# Shaping an antibody against a Porphyromonas DUF721 protein

The helical site on the DUF721 domain-containing protein from Porphyromonas posed a mixed chemical problem. Aspartates and glutamates lay among leucines and other nonpolar residues, so a binder had to cover greasy surface without stripping water from charges it could not pair.

Target sequence: MKRRYTSDKIDKVLQDATEEVSLLSAVKRYSDVYEAWLLSPLSQGLTESVEISFEGDDTILIICKSSVVWHRLNLSKESLRELFDETMREHGIKKIELKRV

Starting antibody Fv: VH: EVQLQESGPGLVQPSQSLSITCTVSGFLSTFHHDHWVRQSPGKGLEWLGVIQYDGSTDYNAAFISRLSISKDNSKSQVFFKMNSLQTNDTAIYFCVRTTASNRALQYWGQGTLVTVSA VL: DVLMTQTPLSLPVSLGDQASISCRSSQTAEYFNGFDYLEWYLQKPGQSPKLLIYKVLFRASGVPDRFSGSGSGTDFTLKISRVEAADLGVYYCFQRSNSTYTFGGGTKLEIK

The two are predicted to dock like this:
Amino acid sequence: MKRRYTSDKIDKVLQDATEEVSLLSAVKRYSDVYEAWLLSPLSQGLTESVEISFEGDDTILIICKSSVVWHRLNLSKESLRELFDETMREHGIKKIELKRV
Amino acid sequence: EVQLQESGPGLVQPSQSLSITCTVSGFLSTFHHDHWVRQSPGKGLEWLGVIQYDGSTDYNAAFISRLSISKDNSKSQVFFKMNSLQTNDTAIYFCVRTTASNRALQYWGQGTLVTVSA
Amino acid sequence: DVLMTQTPLSLPVSLGDQASISCRSSQTAEYFNGFDYLEWYLQKPGQSPKLLIYKVLFRASGVPDRFSGSGSGTDFTLKISRVEAADLGVYYCFQRSNSTYTFGGGTKLEIK
Repeated sequence: MKRRYTSDKIDKVLQDATEEVSLLSAVKRYSDVYEAWLLSPLSQGLTESVEISFEGDDTILIICKSSVVWHRLNLSKESLRELFDETMREHGIKKIELKRV
Repeated sequence: EVQLQESGPGLVQPSQSLSITCTVSGFLSTFHHDHWVRQSPGKGLEWLGVIQYDGSTDYNAAFISRLSISKDNSKSQVFFKMNSLQTNDTAIYFCVRTTASNRALQYWGQGTLVTVSA
Repeated sequence: DVLMTQTPLSLPVSLGDQASISCRSSQTAEYFNGFDYLEWYLQKPGQSPKLLIYKVLFRASGVPDRFSGSGSGTDFTLKISRVEAADLGVYYCFQRSNSTYTFGGGTKLEIK
């Protein structure tokens, strides 16, 4: 559930987060990366075939649900880096990894 | 550092056309949208239109008959043209660029004052 | 047309006070992927507006955590927990709704 938190509920959730990553910061990071993905033509036809996740504090993890999707995105790695460049700098993300299920 | 700079005519006579050029520097991505916003004492902030990364445009309905937005990505320039100006079009005109990550109006130019006076 | 109403129009405060600014819209904000598209901007005298909050809840880069947003649908609130001199200026809400982009009329935060 990622919608319409009140500030009181957000404060309580933040007290449960680690010092390095709060839950609100994690939701913001996900929201920023997912919106960037949806903005681009790279996501066309792939919304059901790709999951956006994170590994640690510094890696965007793109989980591809088939080898065909993985290869398509692997050929587009430079476009993925351009797409996420600003978002990665803002959130301290260092790399993008493609995985297949 | 991202910078947007508007260049416009300053003074325009009624019924003439307004052309403003926005030059963008320090922005590395091609995934962006560019908006135009104006500010006047009578109407405050008004959104005028957007040109999206793919070149498609949306305009405020009140301006659609006389407004045109275009761009030249190779020069990092966005162009604003509005026809048939009247005195109530006197305003500060801003170009504004979104980020890829939130679509918000993140990067603003300093604005250029356009005065429409006989 | 979308009408965005901000209250109050002027908000006199003492430094260190909490401030609360309301924005009400005649149409619901665009809702996408779990988030309403409503933003808050601060314009200081002689400057361009500066993004404070996007998607109701998220502070833009460099915005202090004394700024917080809340609300949904048609009713939204910006709170400033401890007003500083740097916070003085005019606050605008901004909404995206069915391809319509609309600013509120502004709220001036000023010293008593």

All structures and effects described here were predicted by computation, and none was checked at the bench. HC and LC mark the antibody's heavy and light chains, and residues are numbered sequentially along each chain. Each mutant was built on the running best, initially the starting Fv, and compared with it.

## CDR-L1 along the target helix

Relative to the running best, LC Y37R seemed to leave predicted complex formation unaffected. The tyrosine had rested against target Glu35 and hydrogen-bonded to it, whereas arginine formed a salt bridge with the same carboxylate. The antibody shifted, gaining some contacts and losing others. One polar partner for the acid was apparently about as useful as another, and the tyrosine stayed.

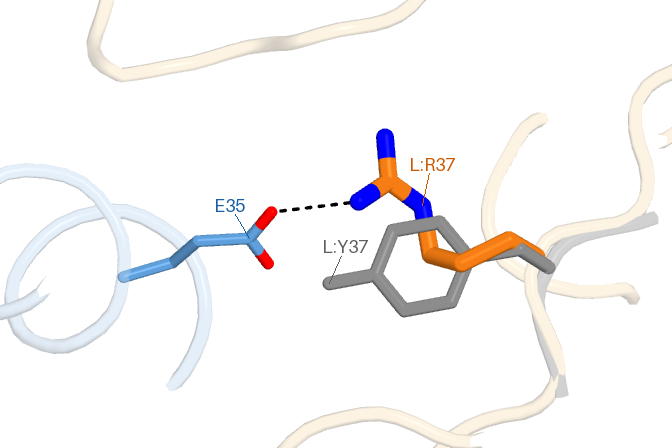
LC Y37R beside target Glu35, with the old side chain in gray, the new one in orange and the target in blue. Throughout, dashed lines are the polar contacts of just the one model drawn; the text counts only contacts that most of the models share.

In the LC F35H mutant, the modelled bond with the target was weaker than in the running best. Phenylalanine had lain against target Val27 and Ser31, while histidine only grazed Val27. The more polar ring probably suited this partly nonpolar surface less well, and it was not kept.

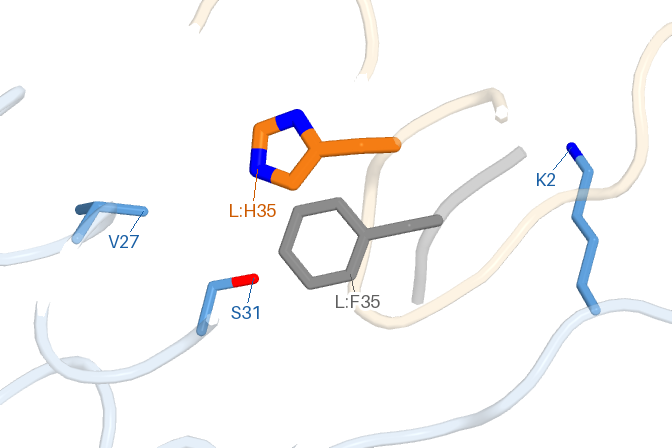
LC F35H with target Lys2, Val27 and Ser31.

## CDR-H3 and the acidic surface

Predicted affinity after HC S101A and HC Q106K stood above that of the running best. HC Gln106 had made no lasting contact, but lysine formed salt bridges with target Glu86 and Glu90. HC Ala101 only brushed target Asp32 and Thr87, where serine had fitted more closely. The new charge pairing was the likelier cause, although neither substitution was tried alone. Both were carried forward.

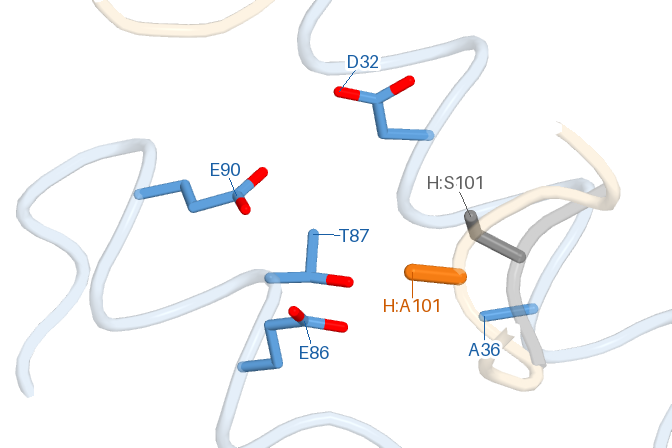
HC S101A among target Asp32, Ala36, Glu86, Thr87 and Glu90.

## Contacts around target Pro41, Lys28 and Asp32

HC Y53F with LC R59Y probably left the antibody binding less tightly, according to the prediction. HC Phe53 still met target Pro41, and LC Tyr59 preserved the backbone hydrogen bond to target Lys28. LC Phe32 lost its contact with target Leu39, but the contacts offered no clear explanation. The pair was dropped.

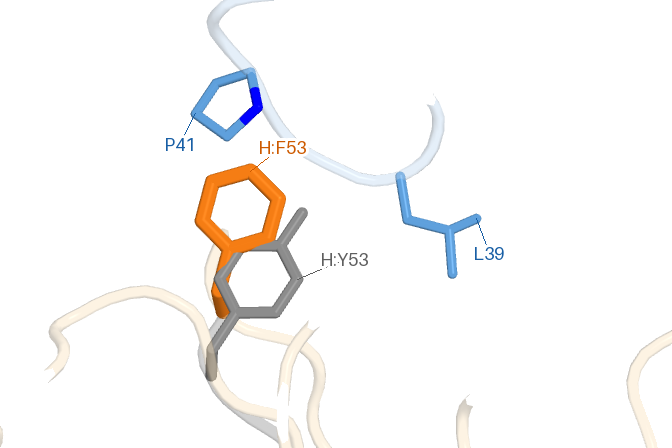
HC Y53F near target Leu39 and Pro41.

The combination of HC Y53M, HC N102K, LC F35H and LC Y54N, when placed in the running best, seemed highly unfavorable to predicted binding. The antibody could not be placed reliably, so its new contacts were unknown. The set included the histidine that had already fared poorly, and it removed both HC Tyr53 from target Pro41 and the framework residue LC Tyr54 from target Lys28 and Asp32. The loss could not be assigned to any one substitution, and all were discarded.

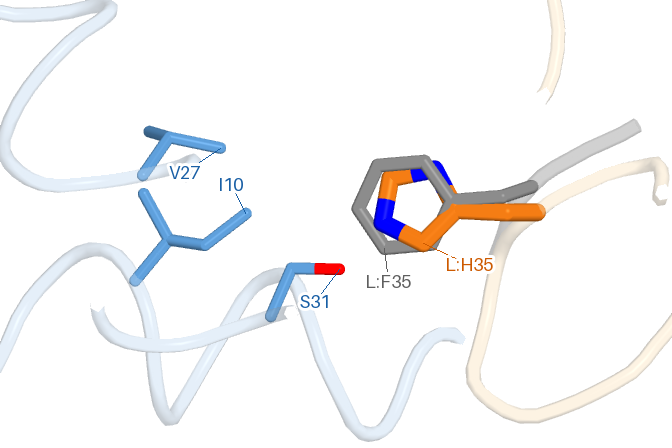
LC F35H with target Ile10, Val27 and Ser31.

With HC F31K applied, binding was predicted to be sharply reduced. In CDR-H1, the phenylalanine had spanned target Pro41, Glu82 and Leu83. Lysine held only Pro41, and the antibody moved on the target. Even with a glutamate close by, this spot appeared to need a broad nonpolar ring more than a positive charge, so phenylalanine remained.

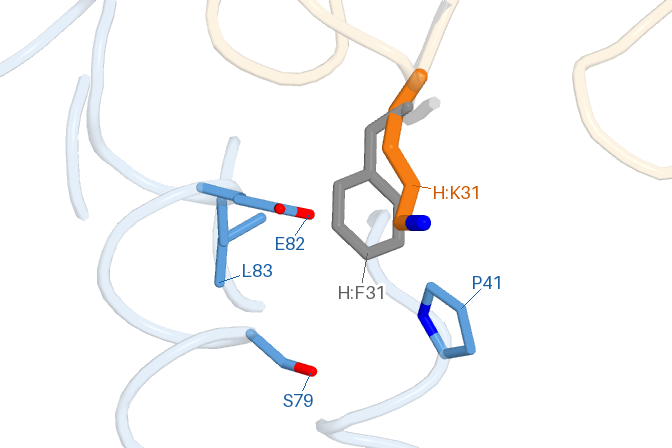
HC F31K against target Pro41, Ser79, Glu82 and Leu83.

Relative to the running best, HC N102A seemed to make little difference to computed complex formation. This CDR-H3 asparagine had only skimmed target Asp32 and Glu35, and alanine still skimmed Glu35. The amide probably contributed little, and the substitution was not adopted.

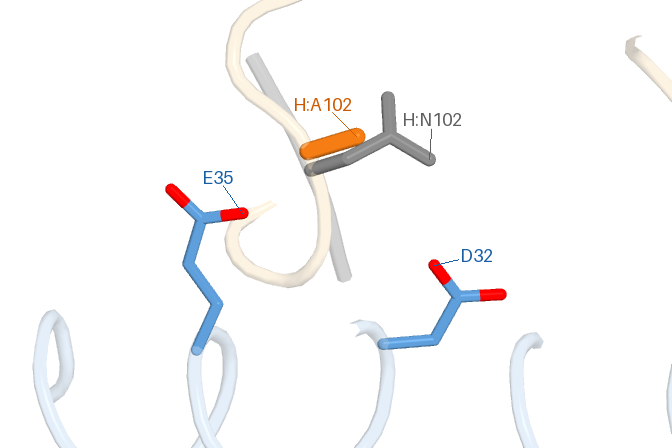
HC N102A near target Asp32 and Glu35.

## The LC loops and the nonpolar patch

In the LC F58Q mutant, the predicted bond with the target was far weaker than in the running best. The CDR-L2 phenylalanine had nestled among target Leu24, Val27, Lys28 and Ser31, along one face of a helix. With glutamine, no dependable bound arrangement emerged. A polar amide was presumably a poor replacement for the ring, and it was rejected.

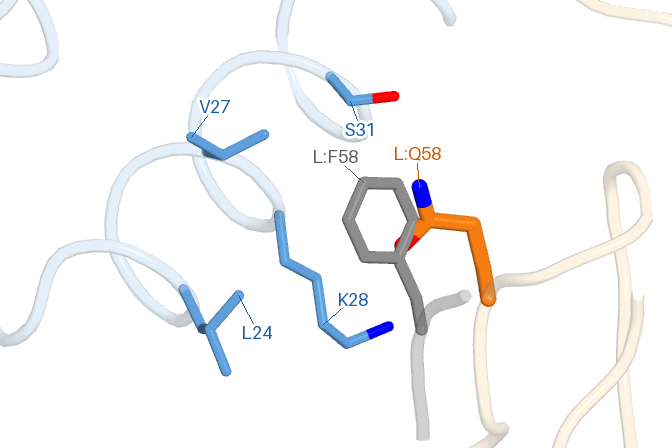
LC F58Q facing target Leu24, Val27, Lys28 and Ser31.

Computed affinity after LC F58L stood below that of the running best. Of the surface that phenylalanine had covered, leucine retained only target Lys28. The milder loss than with glutamine suggested that nonpolar character helped, but that the ring's size and flat shape mattered too. Phenylalanine was retained.

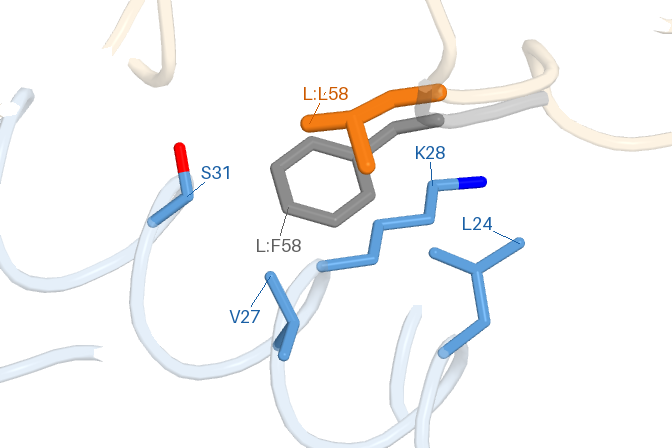
LC F58L facing target Leu24, Val27, Lys28 and Ser31.

Together, HC F31M, LC G34Y, LC Y37F and LC Y54G probably left the modelled antibody binding much less tightly. No trustworthy complex was obtained. The set removed the hydroxyls that had bonded to target Glu35 and Asp32, took the ring away from target Pro41 and Leu83, and added bulk where glycine had grazed target Tyr5 and Thr6. Any of these might have hurt, and none was kept.

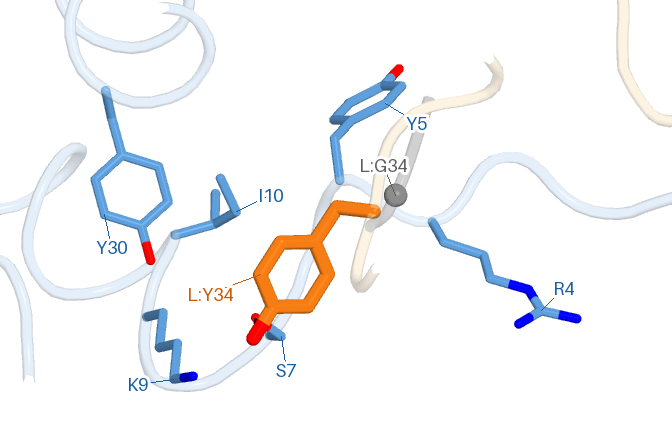
LC G34Y near target Arg4, Tyr5, Ser7, Lys9, Ile10 and Tyr30.

It seemed that LC F35L, when placed in the running best, was inconsequential for predicted binding. Phenylalanine had leaned on target Ser31, whereas leucine reached target Ile10 and Leu14. Set beside the histidine result, this suggested that the position needed a hydrophobic side chain, though not necessarily an aromatic one. The running best was unchanged.

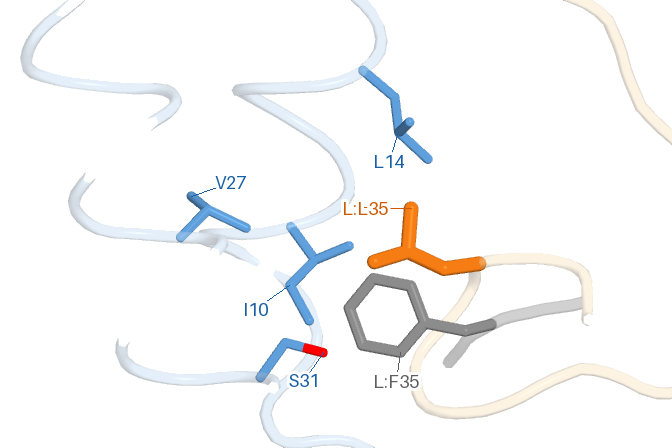
LC F35L among target Ile10, Leu14, Val27 and Ser31.

With LC L57A and LC F58L applied, binding was expected to be greatly reduced. LC Ala57 no longer reached target Ile10, and LC Leu58 made only glancing contact with target Leu24, Lys28 and Ser31. The drop exceeded that for LC F58L alone, which implied that the neighboring LC Leu57 helped support this patch, at least once the ring was gone. Neither substitution was kept.

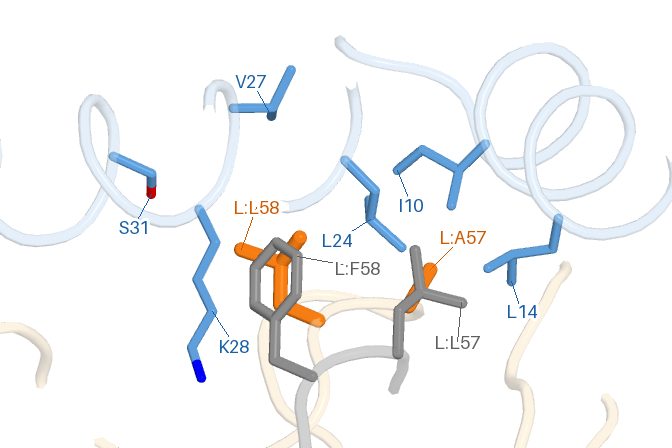
LC L57A and LC F58L with target Ile10, Leu14, Leu24, Val27, Lys28 and Ser31.

## The stretch from target Tyr34 to Ser40

Relative to the running best, LC N33Y seemed to favor complex formation in the model. The CDR-L1 asparagine had sat against target Tyr34 and Leu38. Tyrosine kept those contacts and added a hydrogen bond to Tyr34, while LC Phe32 traded target Leu39 for Tyr34 and Glu35. The larger surface, the new bond or both may have helped, and this mutant became the running best.

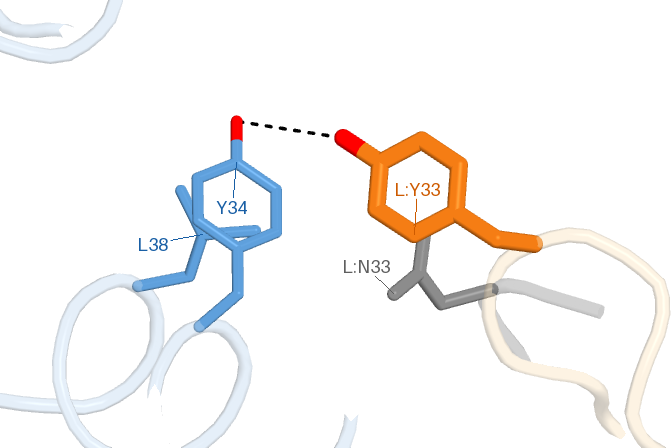
LC N33Y beside target Tyr34 and Leu38.

In the HC A100L mutant, the computed bond with the target was stronger than in the running best. This CDR-H3 alanine had hardly reached the surrounding surface, whereas leucine settled against target Ala36, Leu39 and Ser40. HC Ser29 also gained a hydrogen bond to the backbone of target Glu82. Leucine probably filled space that a methyl group had left open, and it was carried forward.

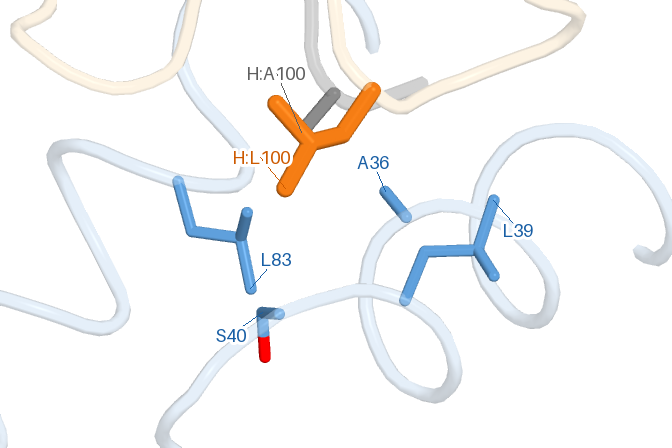
HC A100L among target Ala36, Leu39, Ser40 and Leu83.

## CDR-H1 and CDR-L2

Predicted affinity after HC F31K and LC F58L stood far below that of the running best. HC Lys31 gave up target Pro41 and Leu83 and merely brushed Glu82, while LC Leu58 again held only target Lys28. The antibody shifted, losing hydrogen bonds from HC Ser29 and HC Thr30 to target Glu82. The gains made elsewhere apparently could not cover for the missing rings, and the pair was rejected.

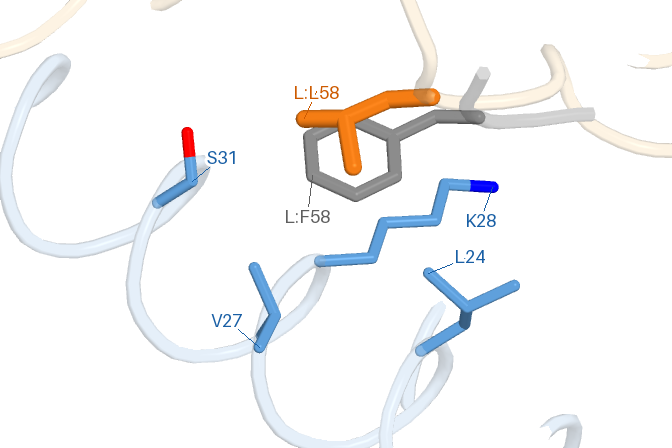
LC F58L with target Leu24, Val27, Lys28 and Ser31.

LC L57F probably left the antibody binding about as tightly in the model. Leucine had touched target Ile10 and Leu14, while phenylalanine engaged Ile10 alone. The position seemed to accept either large hydrophobic side chain with no benefit from a ring, so leucine stayed.

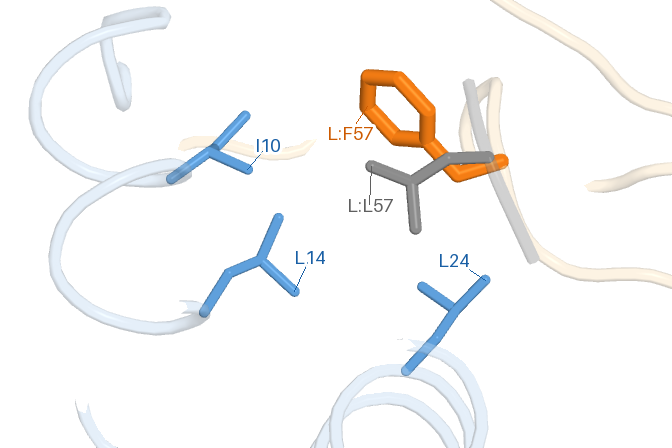
LC L57F near target Ile10, Leu14 and Leu24.

## CDR-L1 and the HC loops

The set of HC H33D, LC Y31T, LC Y33L and LC F35L, when placed in the running best, seemed favorable to predicted binding. LC Leu33 kept target Tyr34 and exchanged Leu38 for Ile10 and Tyr30. LC Leu35 met target Leu14, where phenylalanine had been touching Ile10 and Val27. HC position 33 and LC position 31 had no persistent contact before or after. Repacking of CDR-L1 was a plausible cause, but the contributions were not separated, and LC F35L alone had been neutral in an earlier design. All four were carried forward.

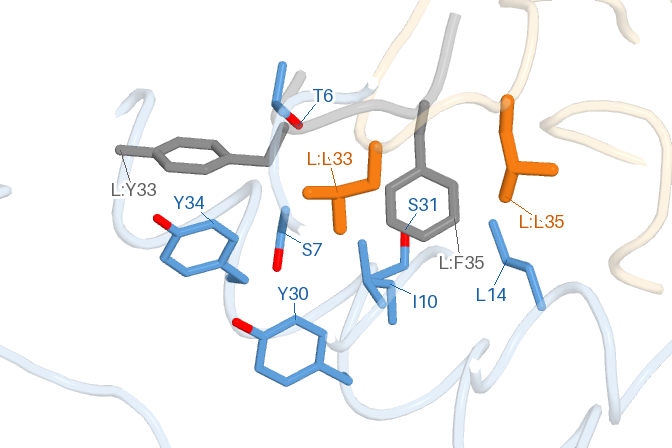
LC Y33L and LC F35L with target residues including Ile10, Leu14, Tyr30 and Tyr34.

With HC A101G applied, predicted binding was roughly maintained. Alanine had rested on target Asp32, which glycine touched only lightly. Meanwhile, HC Leu100 gained contact with target Leu83, and HC Arg103 formed a salt bridge with target Glu35. These gains may have offset the looser fit, and alanine was retained.

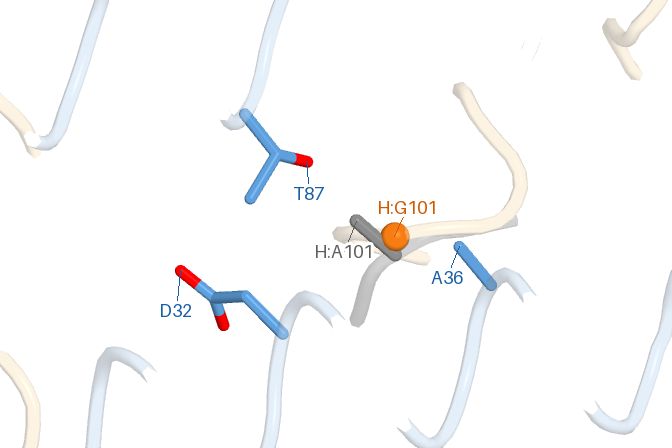
HC A101G near target Asp32, Ala36 and Thr87.

## The whole interface

The best design overall carried HC H33D, A100L, S101A and Q106K, together with LC Y31T, N33L (by way of tyrosine) and F35L. Its predicted binding was far better than that of the starting Fv, and its interface was modelled with confidence.

Final antibody Fv: VH: EVQLQESGPGLVQPSQSLSITCTVSGFLSTFHDDHWVRQSPGKGLEWLGVIQYDGSTDYNAAFISRLSISKDNSKSQVFFKMNSLQTNDTAIYFCVRTTLANRALKYWGQGTLVTVSA VL: DVLMTQTPLSLPVSLGDQASISCRSSQTAETFLGLDYLEWYLQKPGQSPKLLIYKVLFRASGVPDRFSGSGSGTDFTLKISRVEAADLGVYYCFQRSNSTYTFGGGTKLEIK

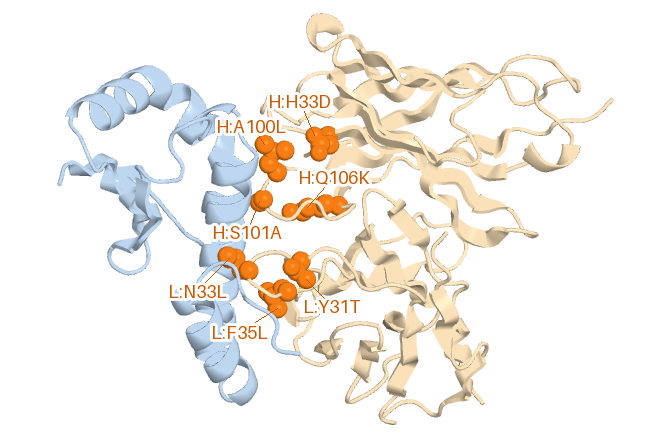
The final complex, with the target in pale blue, the antibody in pale orange and the side chains that differ from the start as orange spheres.

The predictions favored a binder anchored by aromatic rings, with HC Phe31 over target Pro41, Glu82 and Leu83, and LC Phe58 over target Leu24, Val27, Lys28 and Ser31. They also favored leucine at HC position 100, reaching target Ala36 and Leu39, and accepted leucine or phenylalanine at LC positions 35 and 57. At LC position 33, tyrosine did better than asparagine against target Tyr34, and leucine served there in the best combination.

The favored designs also gave the target's acids polar partners. HC Lys106, introduced alongside a small residue at HC position 101, paired with target Glu86 and Glu90. HC Thr30 bonded to target Glu82, LC Tyr54 to target Asp32, and LC Tyr37 and LC Lys55 to target Glu35, although only LC Tyr37 among these was varied alone, with arginine doing about as well.

The predictions argued against lysine at HC position 31, leucine or glutamine at LC position 58, histidine at LC position 35, and trimming LC positions 57 and 58 together. Although the site was acidic, added positive charge appeared useful where it reached carboxylates without displacing a well-fitted ring.